An arginine near the amino terminus of the target, a DNA packaging protein, marked one end of a largely helical binding site, where it met the backbone of a 72-residue minibinder. All structures and binding outcomes described here were computational predictions, and none was measured.

Target sequence: MLTLDVEEVKARIRVDHDFDDDEIEGLIQASEQQIQGAVSGYGQADQFYKDNNLYRLAVINQVGHHYENRSTTSQFQRHNVSQSSLALIQTLRGAYARWKSDASNTE

Starting binder sequence: PLTKEEAKEIFLDYLDAVQDVADRFEEDEDITLREAQREVLRLKAEVMDALRDYFDDHPDGPFYYYFHGPPN

The predicted pose of the binder on its target:
Amino acid sequence: MLTLDVEEVKARIRVDHDFDDDEIEGLIQASEQQIQGAVSGYGQADQFYKDNNLYRLAVINQVGHHYENRSTTSQFQRHNVSQSSLALIQTLRGAYARWKSDASNTE
Amino acid sequence: PLTKEEAKEIFLDYLDAVQDVADRFEEDEDITLREAQREVLRLKAEVMDALRDYFDDHPDGPFYYYFHGPPN
């Protein structure tokens, strides 16, 4: 289930037309799966991602990177990440570890 | 030389700083995606510089999986 709306993402990456909506929707799906896999892996983490501005920035940044590069000479694998996306994923890993620690500290 | 507790505090301050960028990006809408990217990279460079000697001395410290993923 997508946690981000296509129109919201389009506004932040500065797309003001509807011609690429299907591609952008696919990029959102792929980016959410890639980021969640890299941050929480197989863990049950829906509550961590819900209404999470850091996660939303990471997804929007990743979508913007792939959309910008969809037809450029830089034809890397679709799994390639920019330096800012990597920084955001690394930050999300730290936030996730802290969130998990806080959830278990009631012991 | 940094203690473990000082290094942890520096790292947690970095996490909070990046969280603040994300909050401004979402709430303010005056900050563009490009500006958020620039600030995140600046904050990462700053924290990596501050923690460089600690990471060199403690490659398996408490921050290992933040940068290398879960230990599985």

In the starting model, that arginine, R12, formed hydrogen bonds with the backbone of binder F25 and I31. The binder's first helix stretched from there past target L57 and T91 to R98. Its second helix lay against target I60, N61 and the segment from Q83 to Q90, and its third reached target G94 and A97. Each design was made from, and compared with, the parent sequence, meaning the best one up to that point.

D23N+Q37R was predicted to be neutral. On the first helix, binder N23 kept the hydrogen bond that aspartate had made to target N53. On the second, R37 preserved the glutamine's contacts with target N61 and S84, adding a hydrogen bond to the N61 backbone and a salt bridge to E68. The cost of ordering and desolvating a long charged side chain may have offset these additions.

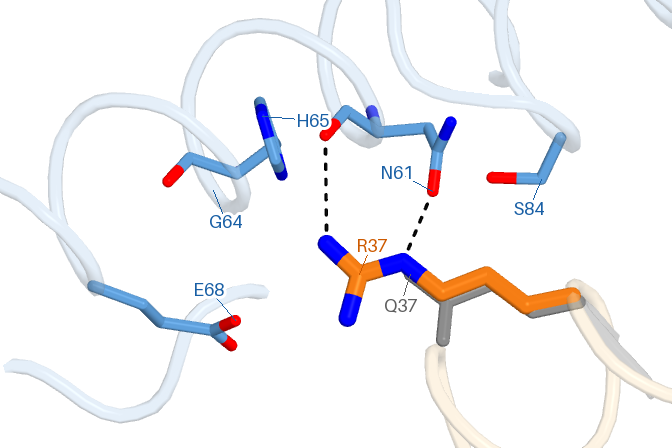
Q37R is shown near target N61, E68 and S84, with the old side chain in gray, the new one in orange and target residues in blue. Throughout, dashed lines are the polar contacts of just the one model drawn; the text goes by what most predictions agree on, which may be fewer bonds.

F67Y, on the third helix, scored level with the parent sequence. The phenylalanine had no stable contact with the target, whereas the tyrosine formed a hydrogen bond to target Q90. That bond came from the binder backbone, so the added hydroxyl had no evident role.

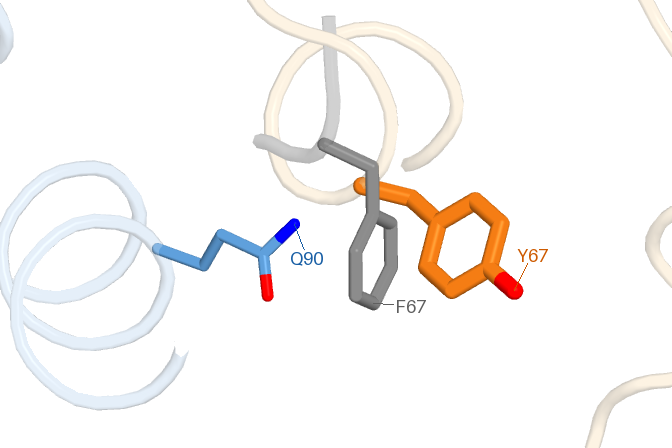
F67Y is shown beside target Q90.

Y66H produced neither a predicted gain nor a loss. Binder Y66 had rested against target G94, where the lack of a side chain lets a ring approach the helix closely, and the smaller histidine gave up this contact. The packing therefore appeared dispensable in this background.

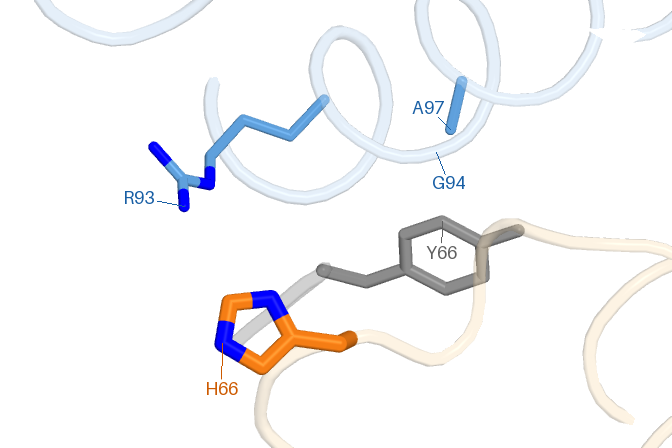
Y66H is shown with target R93, G94 and A97.

L15I+K44G was also predicted to be neutral. On the first helix, L15 had touched target T91, G94 and R98, while isoleucine touched G94 and A95. On the second, glycine removed the lysine's packing against target A87 and its hydrogen bond to Q90. Elsewhere, binder Y14 exchanged its hydrogen bond to target T91 for packing, Y66 reached target R93, and the F67 backbone bonded to target Q90, all without a net effect.

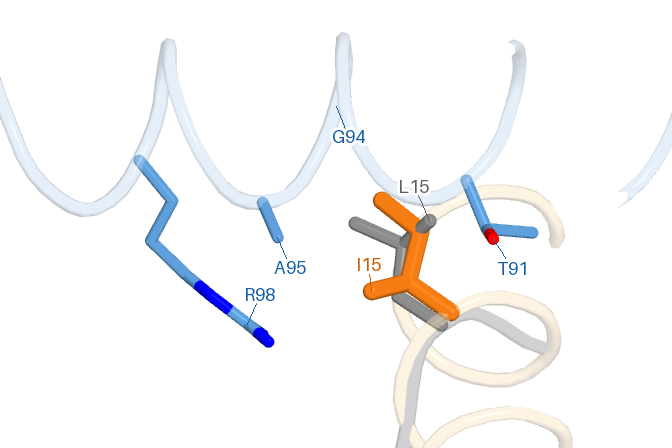
L15I is shown among target T91, G94, A95 and R98.

The T32S+K44R design scored about the same as the parent sequence. Binder residue 32, in the loop before the second helix, only grazed the target, at R14 as threonine and at R12 and R14 as serine. Binder R44 reproduced the lysine's contacts with target A87 and Q90, as suited an exchange between long basic side chains. The bond from the binder F67 backbone to Q90 appeared again.

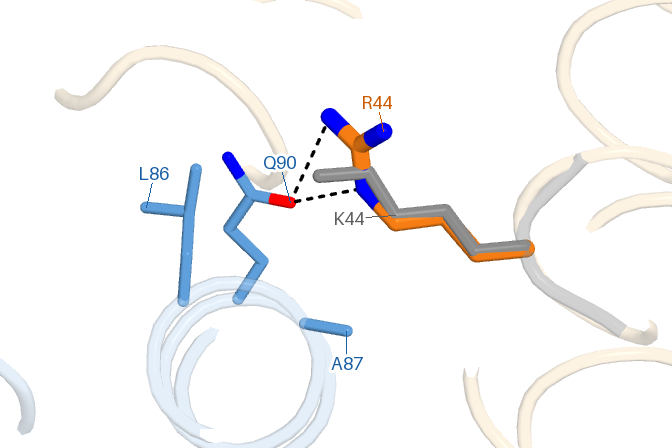
K44R is shown with target L86, A87 and Q90.

K44G alone left the prediction essentially unchanged. The contacts with target A87 and Q90 disappeared, and this time nothing replaced them. The lysine thus seemed to contribute little, as is common for flexible polar side chains that water can satisfy equally well.

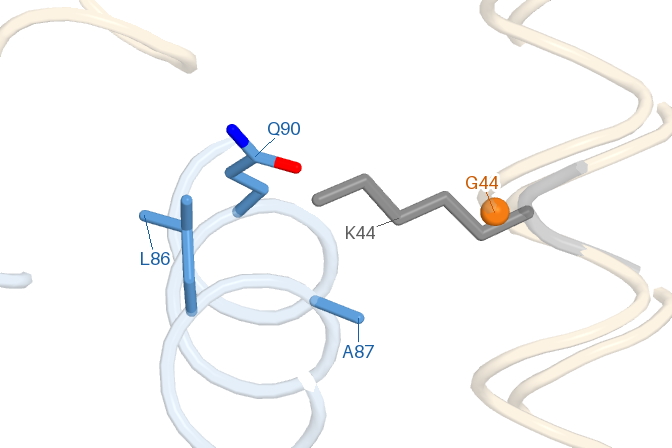
K44G is shown opposite target L86, A87 and Q90.

V18L+F25L, both on the first helix, was predicted to be deleterious. Binder L18 still lay against target T91. L25 retained the packing and backbone hydrogen bond with target R12 but no longer reached L57 and I60, the nonpolar residues that the phenyl ring had covered. Some contacts formed elsewhere, but others were lost, including the salt bridge from binder D16 to target R98 and the bond from the I31 backbone to target R12. Uncovering the hydrophobic patch was a plausible cause, although neither edit was tested alone.

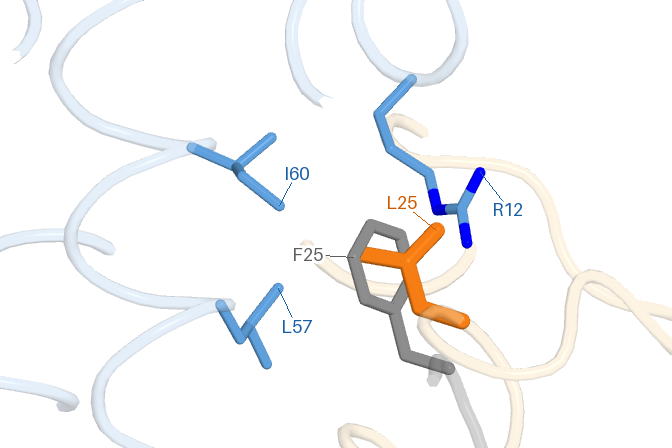
F25L is shown with target R12, L57 and I60.

A22Y led to a large predicted loss. The alanine's methyl group, on the first helix, had fitted against target N53, L54 and L57. The tyrosine variant could not be placed reliably on the target, so its contacts were unknown. Most likely the ring was too bulky for a spot where the two proteins approached so closely.

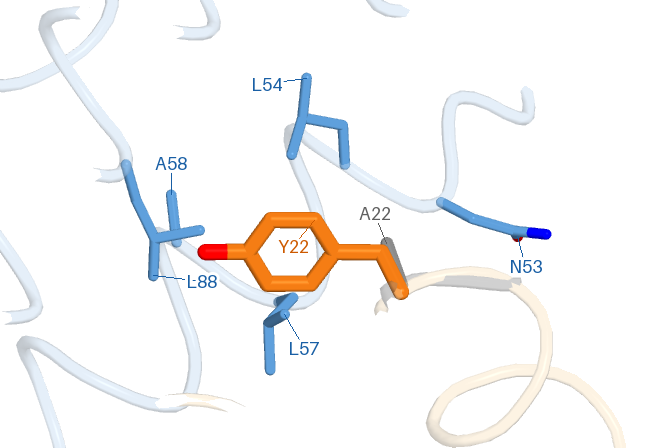
A22Y is overlaid on the pose of the parent sequence, near target N53, L54, L57, A58 and L88.

For Q37R+K44Q, the predicted effect was neutral. Binder R37 bonded to target N61 and touched S84, here without the salt bridge to E68. Binder Q44 maintained the contacts with target A87 and Q90, and F11 gained one with target G94. The result again suggested that position 44 did not need a positive charge.

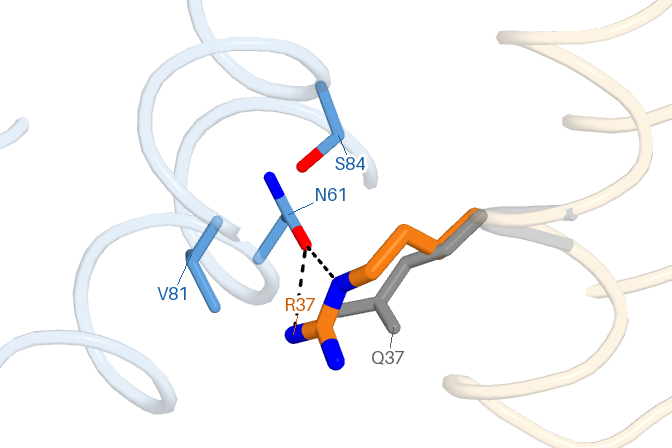
Q37R is shown with target N61, V81 and S84.

L33R+L41F scored far below the parent sequence. On the second helix, L33 had packed against target I60 and N61, and L41 against target Q83 and S84. The arginine still touched I60 and formed a hydrogen bond to N61 and a salt bridge to target E68, while the phenylalanine kept only Q83, and the binder shifted on the target. New polar bonds apparently could not replace the fit of the leucines, but the loss could not be assigned to either edit.

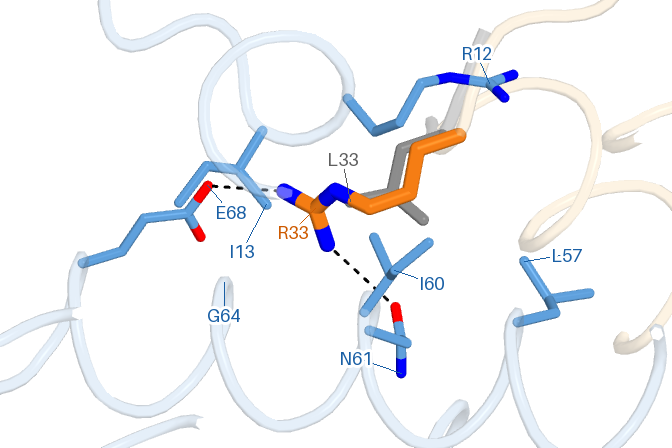
L33R is shown among target residues including I13, I60, N61 and E68.

P71V was predicted to be beneficial, and this design replaced the starting binder as the parent sequence. The proline, in the carboxy-terminal tail, had made no lasting contact, whereas valine packed against target I89. Binder F11 and Y14 also gained packing against target G94 and T91, respectively, and the F67 backbone bonded to target Q90. Because each of those secondary contacts had appeared in neutral designs, the likelier explanation was the hydrophobic contact with I89, perhaps helped by release of the proline's backbone constraint.

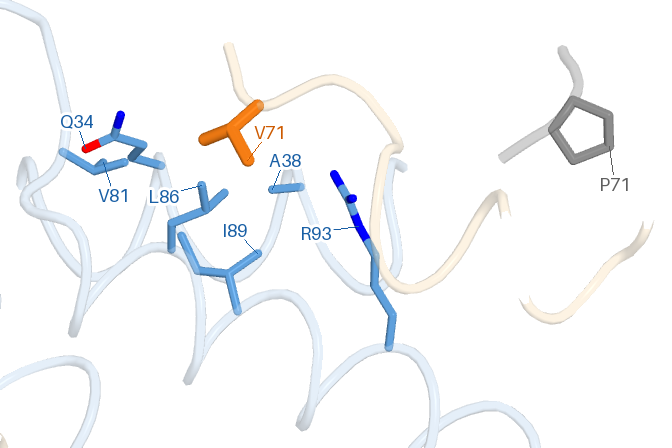
P71V is shown with the earlier binder overlaid on the new pose, near target residues including L86, I89 and R93.

In this background, D23N+N72S made no appreciable difference to the prediction. Binder N23 again kept the hydrogen bond to target N53, whose amide can pair with either an acid or another amide. The terminal residue 72 had no persistent partner on the target as asparagine or as serine.

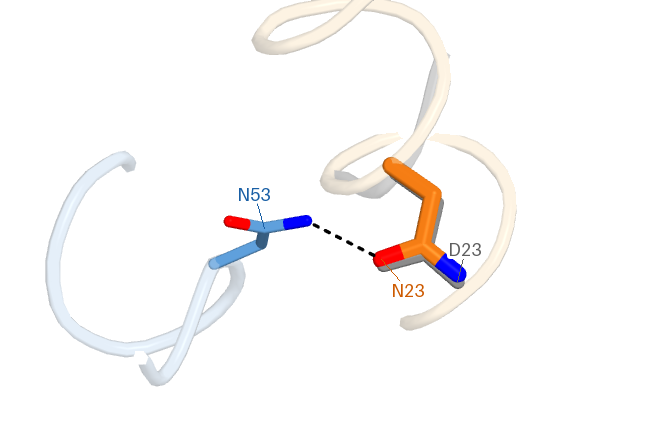
D23N is shown beside target N53.

D23N+V40R was predicted to be strongly deleterious. The hydrogen bond to target N53 persisted, and binder R40 touched target L88 as the valine had. However, its neighbours on the second helix lost packing, Q37 against target S84 and L41 against target Q83 and S84. Since D23N had been tolerated in other designs, V40R was the probable cause. A long charged side chain facing a leucine may have pushed this part of the helix away.

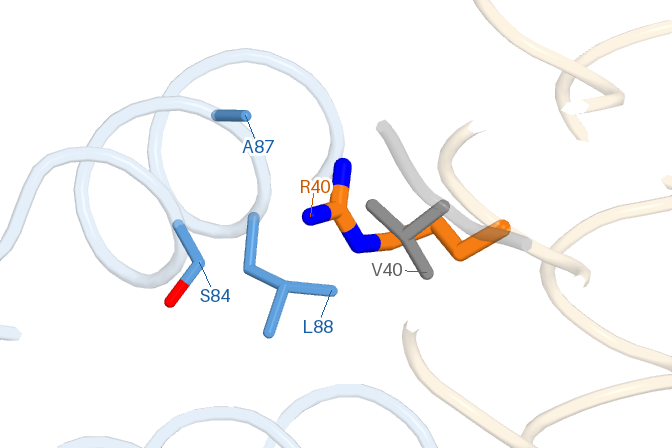
V40R is shown with target S84, A87 and L88.

K8E scored on a par with the parent sequence. This position on the binder's first helix did not engage the target with either side chain, consistent with its tolerance of a charge reversal.

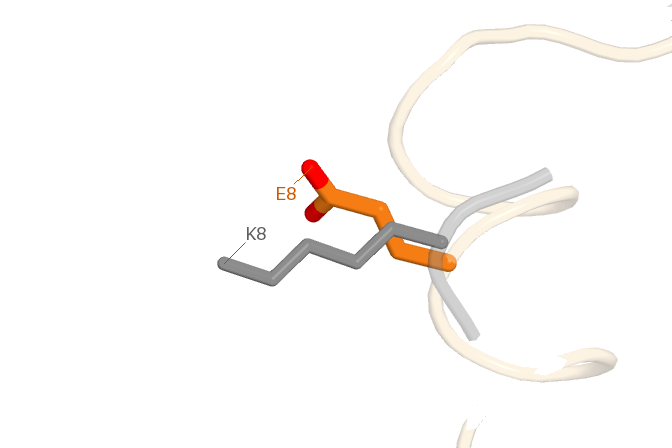
K8E is shown on the binder, with no target residue close enough to draw.

E5A was likewise neutral in the prediction. Binder residue 5 lay near the beginning of the first helix, away from the interface, and removing its charge neither made nor broke a target contact.

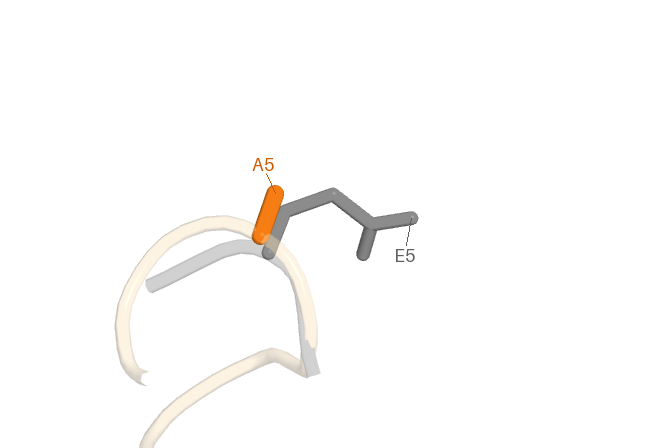
E5A is shown with no target residue in drawing range.

I31F+F55M gave a predicted gain, and both edits were carried forward. In the binder loop, F31 kept the backbone hydrogen bond to target R12, while residue 55 on the second helix made no regular target contact before or after. On the third helix, Y65 gained packing against target R93, and the Y66 backbone formed a hydrogen bond to it. The edits may have adjusted the binder's internal packing, but their own contacts did not explain the gain, and their effects were not separated.

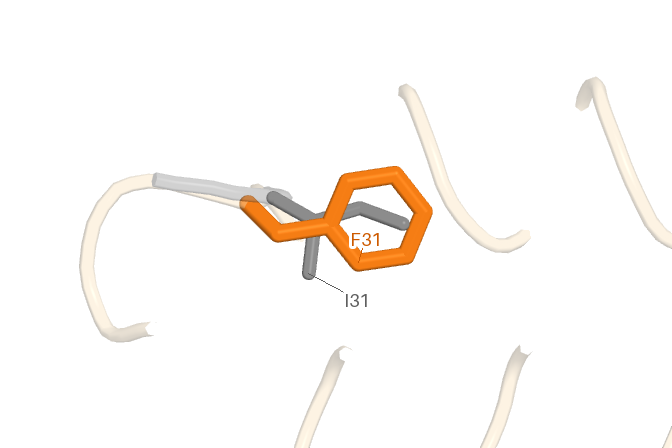
I31F is shown without target residues, none being close enough to draw.

E5A+F63I scored above the parent sequence and took its place. Neither binder position was in sustained contact with the target, before or after, and the only change at the interface was that binder L15 moved from target G94 to A95. The earlier neutrality of E5A pointed toward F63I on the third helix, although that edit was not tested alone and the background had changed. The contacts offered no clear mechanism.

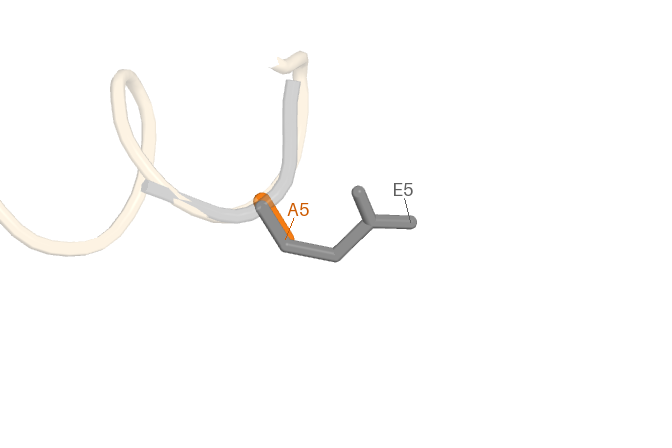
The E5A edit of E5A+F63I is shown, with no target residue near enough to include.

With F25Y+L33T, the predicted loss was large. Binder Y25 retained the phenylalanine's contacts with target R12, L57 and I60. T33 formed a hydrogen bond to the backbone of target R12 but lost the leucine's packing against I60 and N61. Farther away, binder L15 and Y65 lost contact with target A95 and R93, while binder E26 and Q37 gained packing against target R56 and N61. Both designs that replaced L33 with a polar residue had fared very poorly, which suggested a need for nonpolar bulk there, although a penalty for burying the tyrosine hydroxyl could not be excluded.

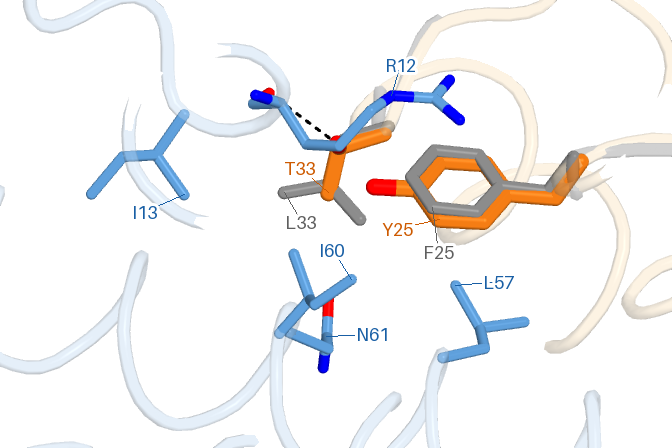
F25Y+L33T is shown with target R12, I13, L57, I60 and N61.

The best design overall was therefore E5A+I31F+F55M+F63I+P71V, which scored far above the starting binder and had a confidently predicted interface.

Final binder sequence: PLTKAEAKEIFLDYLDAVQDVADRFEEDEDFTLREAQREVLRLKAEVMDALRDYMDDHPDGPIYYYFHGPVN

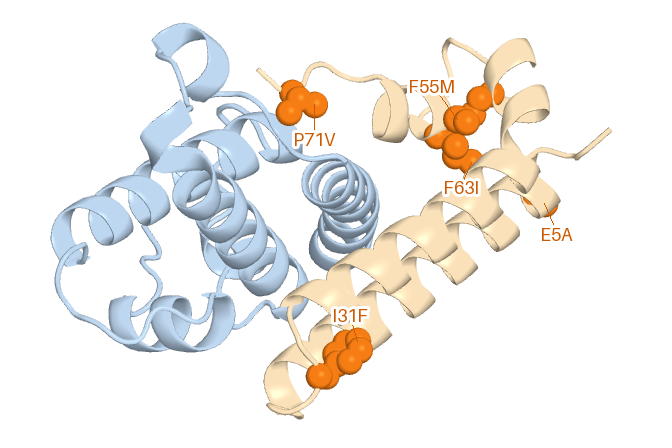
The final complex is shown with the target in pale blue, the binder in pale orange and the side chains that differ from the start as orange spheres.

Taken together, the predictions favored a binder that covered target L57, I60 and L88 with closely fitting nonpolar side chains: a small alanine at binder position 22, a phenyl ring at 25, a leucine at 33 and a compact valine at 40. Only position 22 was tested alone, so the other preferences were inferred from paired edits. Around this centre, the best design retained backbone hydrogen bonds from binder residues 25 and 31 to target R12, and the packing of L41 against target Q83 and S84. Binder Y14, L15 and V18 surrounded target T91, and binder D16 and E26 formed salt bridges to target R98 and R56.

The predictions also favored valine at binder position 71, along with changes that accompanied closer engagement of the third helix and tail. In the final model, the backbone of binder Y66, G69 and P70 bonded to target R93 and that of F67 to target Q90, although the contact between V71 and target I89 was no longer evident. Binder positions 23, 37 and 44 tolerated the alternatives tried, and an extra salt bridge brought no predicted benefit. The models argued against adding bulk at position 22, shrinking the ring at 25, making 33 polar or placing a long charged side chain at 40, even where a new hydrogen bond or salt bridge formed in return.